User: How does this nanobody sit on its target, a GyrI-like small molecule binding domain-containing protein from Bacillaceae?

Target: MQTKVITDDHRKIHKEIYGEKPGPVRIQRIPKLKYVAQEMNTKYRMDWAGRPEPVDQQWIVWKIVNQLKHITKTRIDYKFKLMPHEIIWHEKNNNLARTTQLMQVPDCITDEMFEEAQRNAAKNLKEQIPETKLITAEPVLCAQKLHIGHYRESNATLLEVIQFAEDQGYQIKESHREIYLTPAMKCHDPSTWKTIVSVELE

Starting design: QVQLQESGGGLVQAGGSLRLSCAASGSIDNDYIATWYRQAPGKQREWVATMFDEDDIYYASSVEGRFTLSRDNAKNTVYLQMNSLKPEDTAVYYCNLWDGRDDYWGQGTQVTVSS

This is the structural model for those sequences.
């Protein structure tokens, strides 16, 4: 068996973000990061705690990142692992939540690569695809905590994060971010699932 | 509509090998995530392995080093090569393909490993 190129794992490269351990709320500086992003209105259902839940998510973000993985492998001999799906939850209106679907990508991704990835995804699907963007998010201060258990039960964690940030004297943005470290396909015991819950601080 | 057909199961002695196949019929693009699960009688379904692409494959600790997940896009087929089989590997094995929107499941194939 032959392995010629090491595949980068950005969860390890950005361990301060993605390597969150069980424990109290932490204030964390998020460095400048690049993402493939899709704005969408997400159909949701209210769970027992009144929290919206994404259903039937369109994952064009993932298909574009998969094309980016192919492009960087073939063009610049660079391999990287798929990053966790992230959702920024914004306001709700009638059974729809406005969200930003995100996946972190390496800094070496150029606009040209991104545009090619979009064309490849559209060609493979033989249809026009939803609009996505390659964005570079500026550094930001966040309060974050690891939620253990089914992500539908993360509201208590969010309230804890908000309370901590306010107790420390910060103003917070109304939107919050969830980073789904344990995709459902990899783990069957929801009691062990890991989700980072985060709010941006002013 | 995509349908999955698993094959390659059977009875094998401990230490033996089997190769499971999961063939997709219908129109599926080659950007899918392939996952194998298994379920022994009376137990919960257990994750075995997931392939995001050929360079991004993960295995459960109980099978790592013994099982190899691969695919042949020309045949729309995913393979699970199972070596050094143990009685604990006895289960019905299920293939799942996820195209980012929908899950497709096969009917399962029985693997029985005798001592």
């Amino acid at each position: 068996m032959q392995t010629k190129v090491i595949t980068d794992d950005h969860r390890k490269i950005h361990k301060e973000i993605y390597g969150e351990k069980p424990g109290p709320v932490r204030i964390q500086r998020i460095p400048k990061l690049k993402y493939v992003a899709q704005e969408m209105n997400t159909k949701y259902r209210m769970d027992w705690a009144g929290r919206p839940e994404p259903v039937d998510q369109q994952w064009i973000v993932w298909k574009i990142v998969n094309q980016l993985k192919h492009i960087t492998k073939t063009r610049i001999d660079y391999k990287f692992k798929l990053m966790p799906h992230e959702i920024i939850w914004h306001e709700k209106n009638n059974n729809l939540a406005r969200t930003t679907q995100l996946m972190q990508v390496p800094d070496c991704i150029t606009d040209e690569m991104f545009e090619e990835a979009q064309r490849n995804a559209a060609k493979n699907l033989k249809e026009q695809i939803p609009e996505t963007k390659l964005i570079t998010a500026e550094p930001v201060l966040c309060a974050q905590k690891l939620h253990i258990g089914h992500y539908r039960e993360s509201n208590a964690t969010l309230l804890e994060v908000i309370q901590f940030a306010e107790d420390q004297g910060y103003q917070i943005k109304e939107s919050h971010r969830e980073i789904y470290l344990t995709p459902a396909m990899k783990c069957h015991d929801p009691s062990t699932w890991k989700t980072i819950v985060s709010v941006e601080l002013e | 509509q995509v349908q999955l057909q698993e094959s390659g199961g059977g009875l094998v002695q401990a230490g033996g090998s089997l190769r499971l196949s999961c063939a997709a019929s219908g129109s599926i693009d080659n950007d899918y995530i392939a996952t194998w699960y298994r379920q022994a009688p009376g137990k919960q379904r257990e994750w075995v392995a997931t392939m995001f692409d050929e360079d991004d494959i993960y295995y459960a600790s109980s099978v790592e080093g013994r099982f190899t997940l691969s695919r042949d896009n020309a045949k729309n087929t995913v393979y699970l090569q199972m070596n050094s089989l143990k009685p604990e590997d006895t289960a019905v094995y299920y293939c799942n393909l996820w195209d980012g929107r929908d899950d497709y499941w096969g009917q399962g194939t029985q693997v029985t490993v005798s001592s």

Reply: All structures and outcomes here are model predictions, with no experimental measurement behind them. Numbering is sequential along each chain, rather than by an antibody scheme.

The binder's Asp29 in CDR1 pairs with target Lys63, while its CDR2 residues Asp53, Asp55 and Asp56 form salt bridges with target Lys69, Lys73 and Lys79. Binder Ile33 and Trp98 rest against target Trp62 and Trp59 respectively, and framework residues Tyr37 and Trp47 cover target Met185.

User: The binder's Asp53 pairs with target Lys69. I'm worried Asp53→Leu might wreck binding. Should I be?

Reply: Yes, binding is predicted to worsen. Leu53 lies against target Trp62 and Leu82, but the binder shifts and its Asp55 loses the salt bridge to target Lys79. The hydrophobic contact apparently cannot replace the charge pairing. The starting design remains the parent sequence, the best so far.

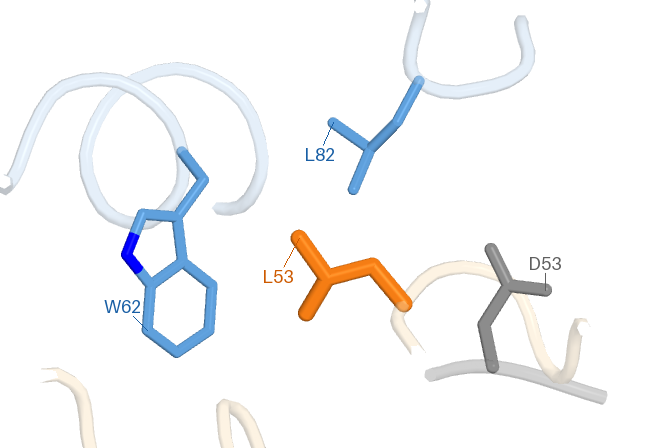
Asp53→Leu near target Trp62 and Leu82, with the old side chain gray, the new one orange and target residues blue. In every panel, a dashed line is a polar contact in that particular model; a bond that most other predictions lack is treated as absent in the text.

User: Binder Phe52 touches target Leu82 and Met185, Asp99 makes a backbone hydrogen bond with target Lys63, and Asp103 has no stable partner. Is Phe52→Ile/Asp99→Glu/Asp103→Tyr better, worse or the same for binding?

Reply: Better, by prediction, so it becomes the parent sequence. Ile52 keeps only the Leu82 contact, Glu99 adds a salt bridge to Lys63, and Tyr103 meets target Trp48. Glutamate's longer reach may help, but no single substitution can be credited.

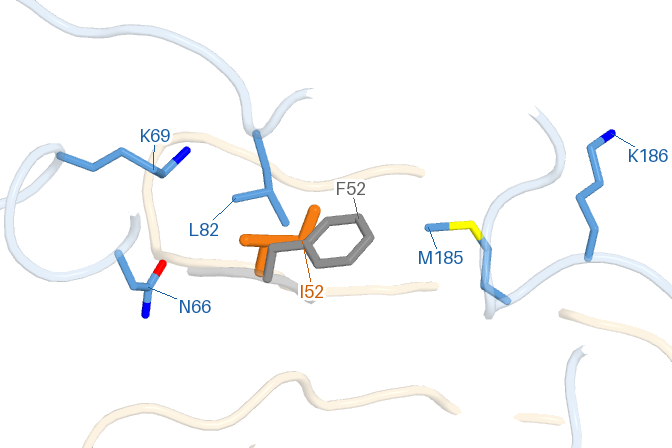
Phe52→Ile, with target Leu82 and Met185 among the residues shown.

User: Binder Asp31 hydrogen-bonds with target Lys63 and Gln67, while Tyr32 grazes target Trp62. Does Asp31→Phe/Tyr32→Val push affinity up or down?

Reply: Sharply down, in the prediction, and no reliable pose emerges. Phenylalanine cannot supply aspartate's side-chain hydrogen bonding, which may matter beside this polar helix, though Val32 could share the blame.

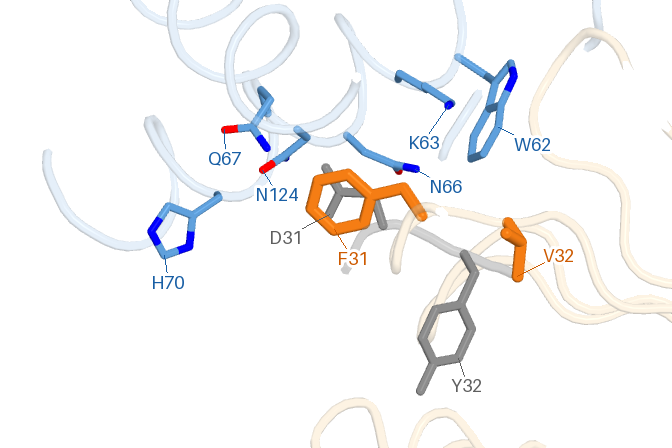
Asp31→Phe/Tyr32→Val beside target Trp62, Lys63 and Gln67.

User: Binder Ile33 rests on target Trp62. Asp56 pairs with target Lys69, touches Lys81 and hydrogen-bonds to the Leu82 backbone. Is Ile33→Met/Asp56→Thr worse at binding than the parent sequence?

Reply: Yes, it is predicted to be much worse. Met33 still contacts Trp62, but Thr56 only brushes Leu82, and neighbouring Asp55 loses its salt bridge to target Lys73. The missing charge at 56 is a plausible cause, although both substitutions could contribute.

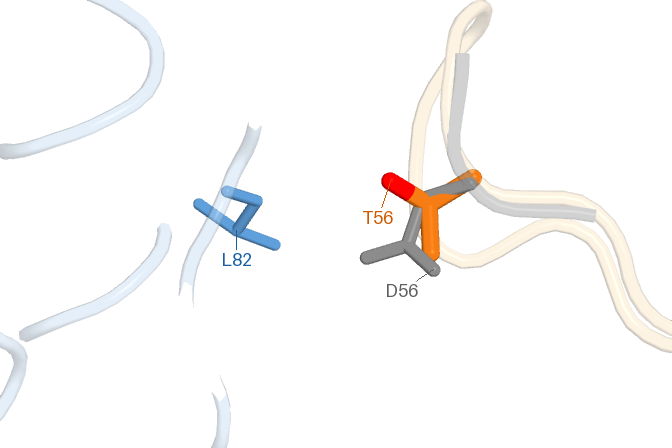
Asp56→Thr near target Leu82.

User: Binder Ile52 contacts target Leu82, while Tyr32 and Tyr58 skim target Trp62 and Lys81 respectively. Does Tyr32→Trp/Ile52→Leu/Tyr58→Asn retain less affinity?

Reply: Yes, it is expected to retain less. Trp32 remains marginal. The binder shifts, Leu52 moves onto target Pro183, which Asn58 just reaches, and Asp55 loses contact with target Lys73 and Lys79. That displacement of CDR2 probably contributes.

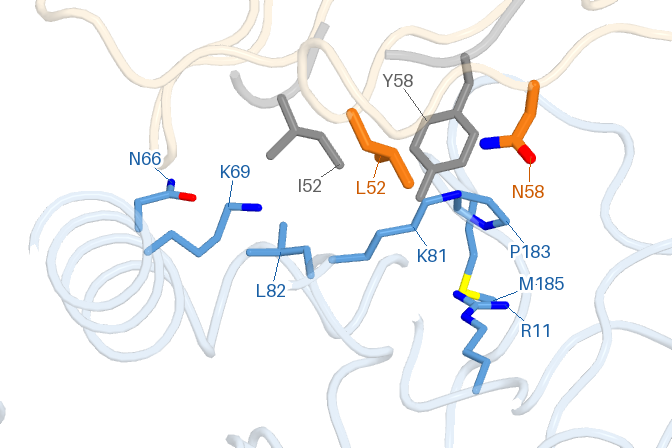
Ile52→Leu/Tyr58→Asn with target Lys81, Leu82 and Pro183.

User: Binder Asp56 holds target Lys69, Lys81 and Leu82, Trp98 lies against target Trp59 and Trp62, and Tyr103 against target Trp48. Should I worry about Asp56→Thr/Trp98→Phe/Tyr103→Ser?

Reply: Yes, modelled binding falls steeply. The pose moves, Thr56 and Ser103 have no lasting partners, and the smaller Phe98 ring hardly reaches Trp62. Charge pairing and aromatic packing disappear together, so their costs cannot be separated.

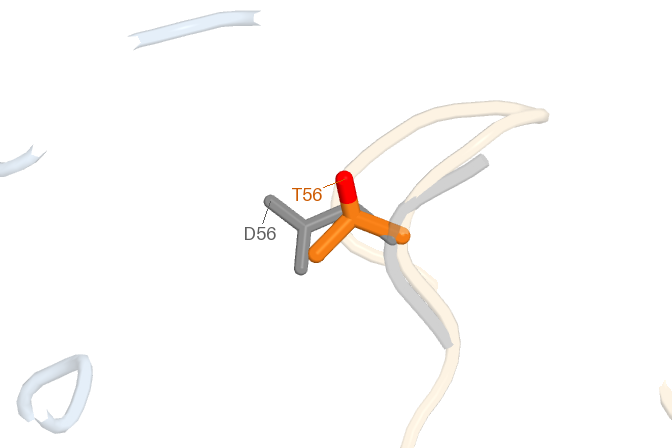
Asp56→Thr, with no target residue close enough to be drawn.

User: Binder Asp55 forms salt bridges with target Lys73 and Lys79, plus a backbone hydrogen bond with target Thr7. Is Asp55→Asn better, worse or the same?

Reply: Much worse, the predictions say. Asn55 makes only glancing contact with target Thr7, Lys79 and Lys81. Asparagine is nearly the same size as aspartate but neutral, which suggests that these lysines need the negative charge itself.

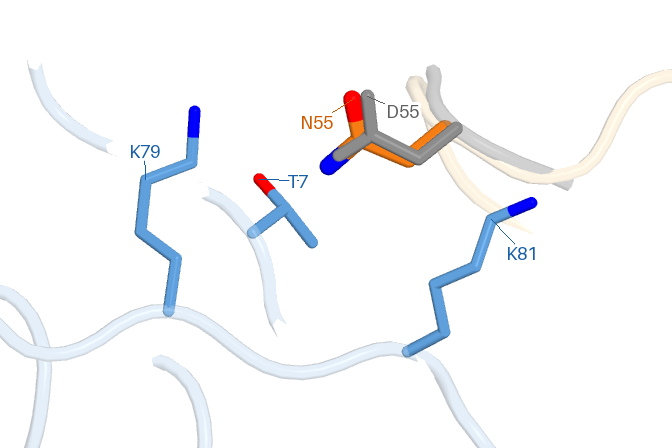
Asp55→Asn near target Thr7, Lys79 and Lys81.

User: Binder Asp29 pairs with target Lys63, and Asp55 with target Lys73 and Lys79. Which way would Asp29→Ala/Asp55→His move affinity?

Reply: Predicted affinity goes far down, with no dependable placement of the binder. Neither replacement is acidic, so both loops probably lose an anchor. Since neutralizing 55 alone is already costly, this says little about Asp29.

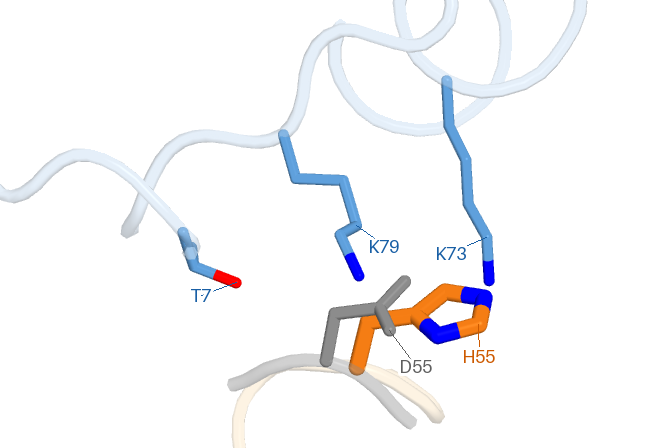
Asp55→His laid onto the parent sequence's pose, beside target Thr7, Lys73 and Lys79.

User: Binder Ile52 sits against target Leu82, and Tyr58 only grazes target Lys81. Does Ile52→Phe/Tyr58→Asp bind worse than the parent sequence?

Reply: No, it is predicted to bind better, and both substitutions carry forward. The restored Phe52 covers target Leu82 and Met185 again. Asp58 bridges target Lys81 and Lys186, and binder Asp56 now pairs with Lys81 too. The ring seems to suit the hydrophobic patch and the acid its basic rim, though their shares are unknown.

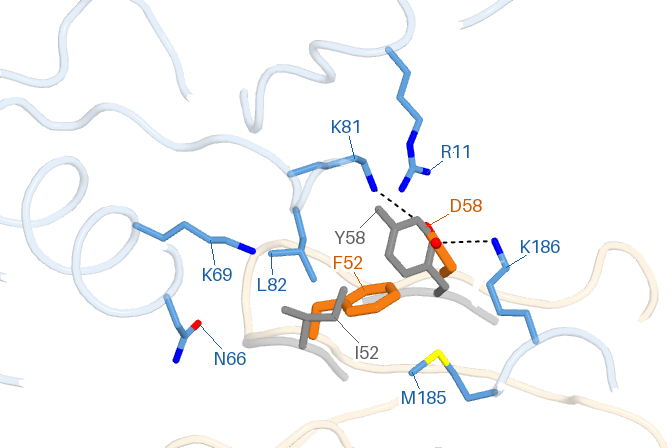
Ile52→Phe/Tyr58→Asp with target Lys81, Leu82, Met185 and Lys186.

User: Binder Asp56 now pairs with target Lys69 and Lys81, and Asp58 with target Lys81 and Lys186. Does Asp56→Pro/Asp58→Asn retain less affinity?

Reply: Yes, far less is predicted. Pro56 scarcely meets Lys81, Asn58 finds no stable partner, and the binder shifts. Losing both charges is the likely reason, and proline may also distort the loop.

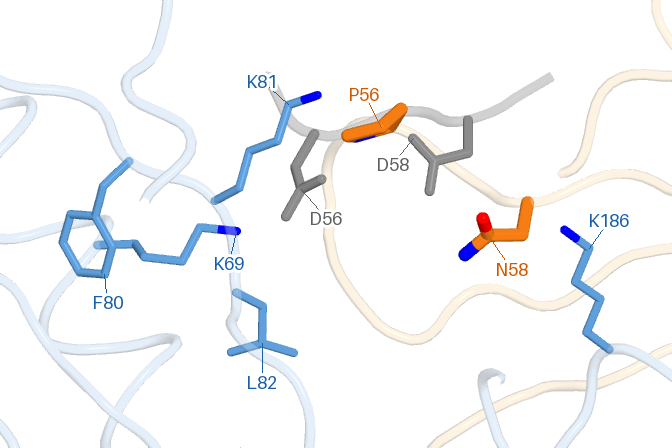
Asp56→Pro/Asp58→Asn near target Lys69, Lys81 and Lys186.

User: In this parent sequence, binder Tyr103 only brushes target Arg51. Could Tyr103→Leu ruin binding?

Reply: No, it seems to leave predicted binding about the same. Leu103 makes no persistent contact, suggesting that the tyrosine contributes little here. The parent sequence keeps Tyr103.

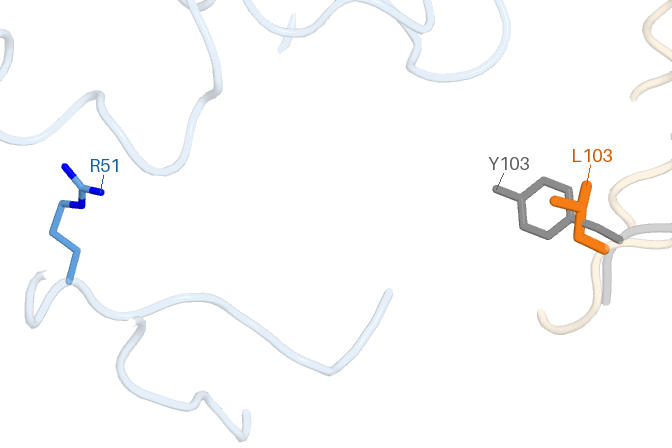
Tyr103→Leu beside target Arg51.

User: Binder Asp29 pairs with target Lys63, while Asp56 and Asp58 engage target Lys69, Lys81 and Lys186. How does Asp29→Ser/Asp56→Gln/Asp58→Arg compare?

Reply: It is predicted to be far worse, and its pose is uncertain. All the substitutions remove acids, and Arg58 would bring positive charge toward the target's lysines, so lost attraction and added repulsion may both matter.

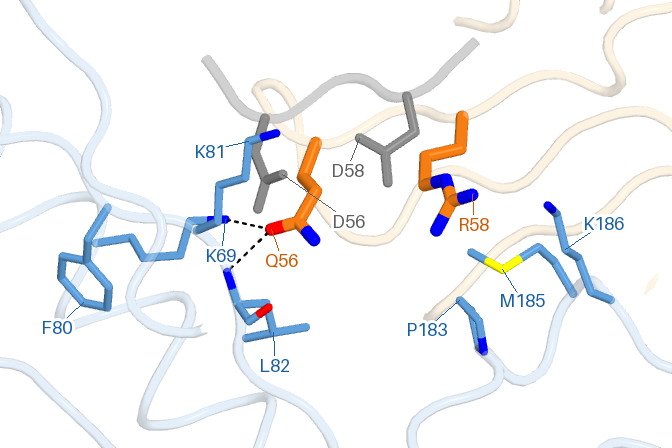
Asp56→Gln/Asp58→Arg with target Lys69, Lys81 and Lys186.

User: Binder Gly100 has only slight contact with target Trp59 and Trp62. I'd welcome your opinion on whether Gly100→Trp pushes affinity up or down.

Reply: Up, in the model, making this the new parent sequence. Trp100 hydrogen-bonds to the backbone of target Gln57 and Trp59, and nestles among Gln58, Ile60, Leu125, Glu127, Ile129 and Pro130. Binder Asp29 also gains contact with target Asn124 and Leu125. The large indole appears to fill a partly hydrophobic pocket that glycine leaves empty.

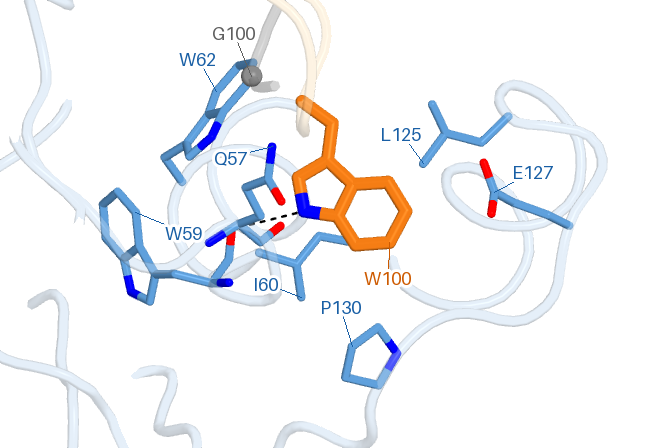
Gly100→Trp among target Gln57, Trp59, Ile60, Leu125, Glu127 and Pro130.

User: Binder Asp56 still pairs with target Lys69 and Lys81 and bonds to the Leu82 backbone. Is Asp56→Thr alone worse than this parent sequence?

Reply: Yes, computed binding is much weaker. Thr56 keeps the Leu82 hydrogen bond but loses both salt bridges, and binder Asp31 and Phe52 lose hydrogen bonds with target Asn66. This isolates position 56 and points to its charge, consistent with every earlier replacement there.

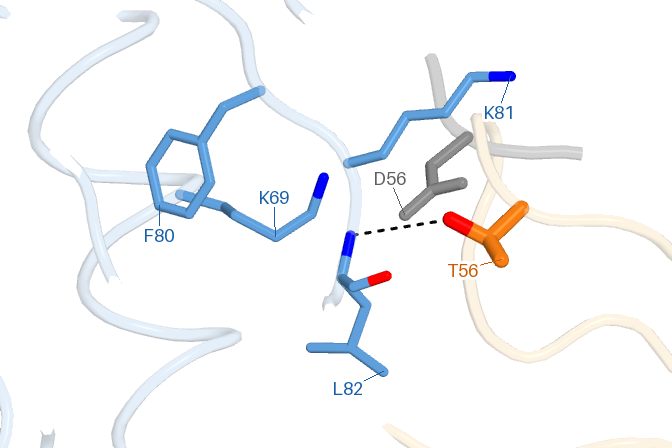
Asp56→Thr beside target Lys69, Lys81 and Leu82.

User: Binder Asp58 bridges target Lys81 and Lys186, Trp100 occupies the pocket by target Ile60, and Tyr103 now rests on target Arg51. Does Asp58→Tyr/Trp100→Gly/Tyr103→Asp retain less affinity?

Reply: Yes, it is expected to retain far less. Asp103 gains a salt bridge with Arg51, but Tyr58 only skims Lys81, and Gly100 just grazes target Trp62 and Lys63. The new pairing apparently cannot offset an emptied pocket and the lost lysine bridges.

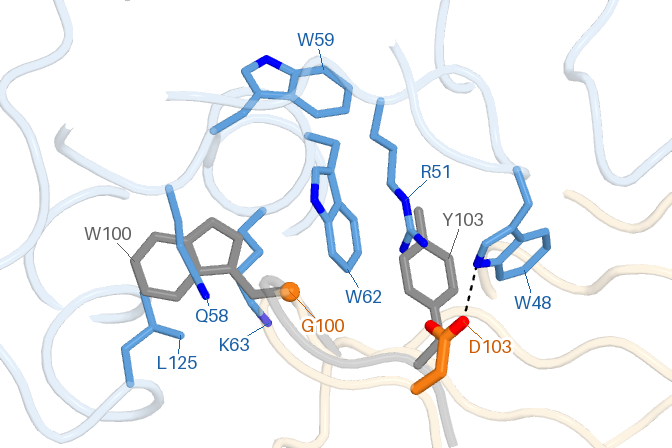
Trp100→Gly/Tyr103→Asp with target Arg51, Trp59, Trp62 and Lys63.

User: Which design comes out best overall?

Reply: The one carrying Tyr58→Asp/Asp99→Glu/Gly100→Trp/Asp103→Tyr, with Phe52 as it began. It is predicted to bind far better than the starting design, with a confidently modelled interface.

Its sequence: QVQLQESGGGLVQAGGSLRLSCAASGSIDNDYIATWYRQAPGKQREWVATMFDEDDIDYASSVEGRFTLSRDNAKNTVYLQMNSLKPEDTAVYYCNLWEWRDYYWGQGTQVTVSS

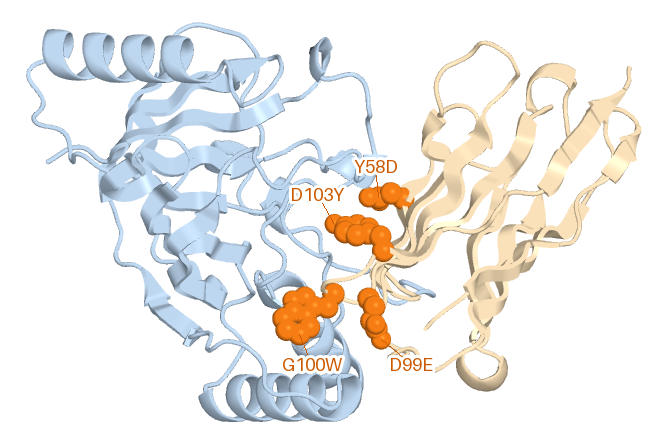
The whole final complex, with the target pale blue, the binder pale orange and side chains that differ from the start as orange spheres.

User: What does this target want from a binder?

Reply: Above all, the predictions favor an acidic CDR2 facing the target's Lys69, Lys73, Lys79, Lys81 and Lys186. Single substitutions support aspartate at binder positions 53, 55 and 56, while Asp58 is supported only in combination. The same caution applies to binder Asp29 and Asp31, which face target Lys63 and Gln67.

They also favor tryptophan at binder position 100, in the pocket lined by target Ile60, Leu125, Ile129 and Pro130. Binder Phe52 over target Leu82 and Met185, and Trp98 against target Trp59 and Trp62, add aromatic packing, though neither is tested alone. Position 103 looks more tolerant.

The changes to avoid are those that empty the pocket or strip negative charge from CDR2, even with a replacement as similar as asparagine.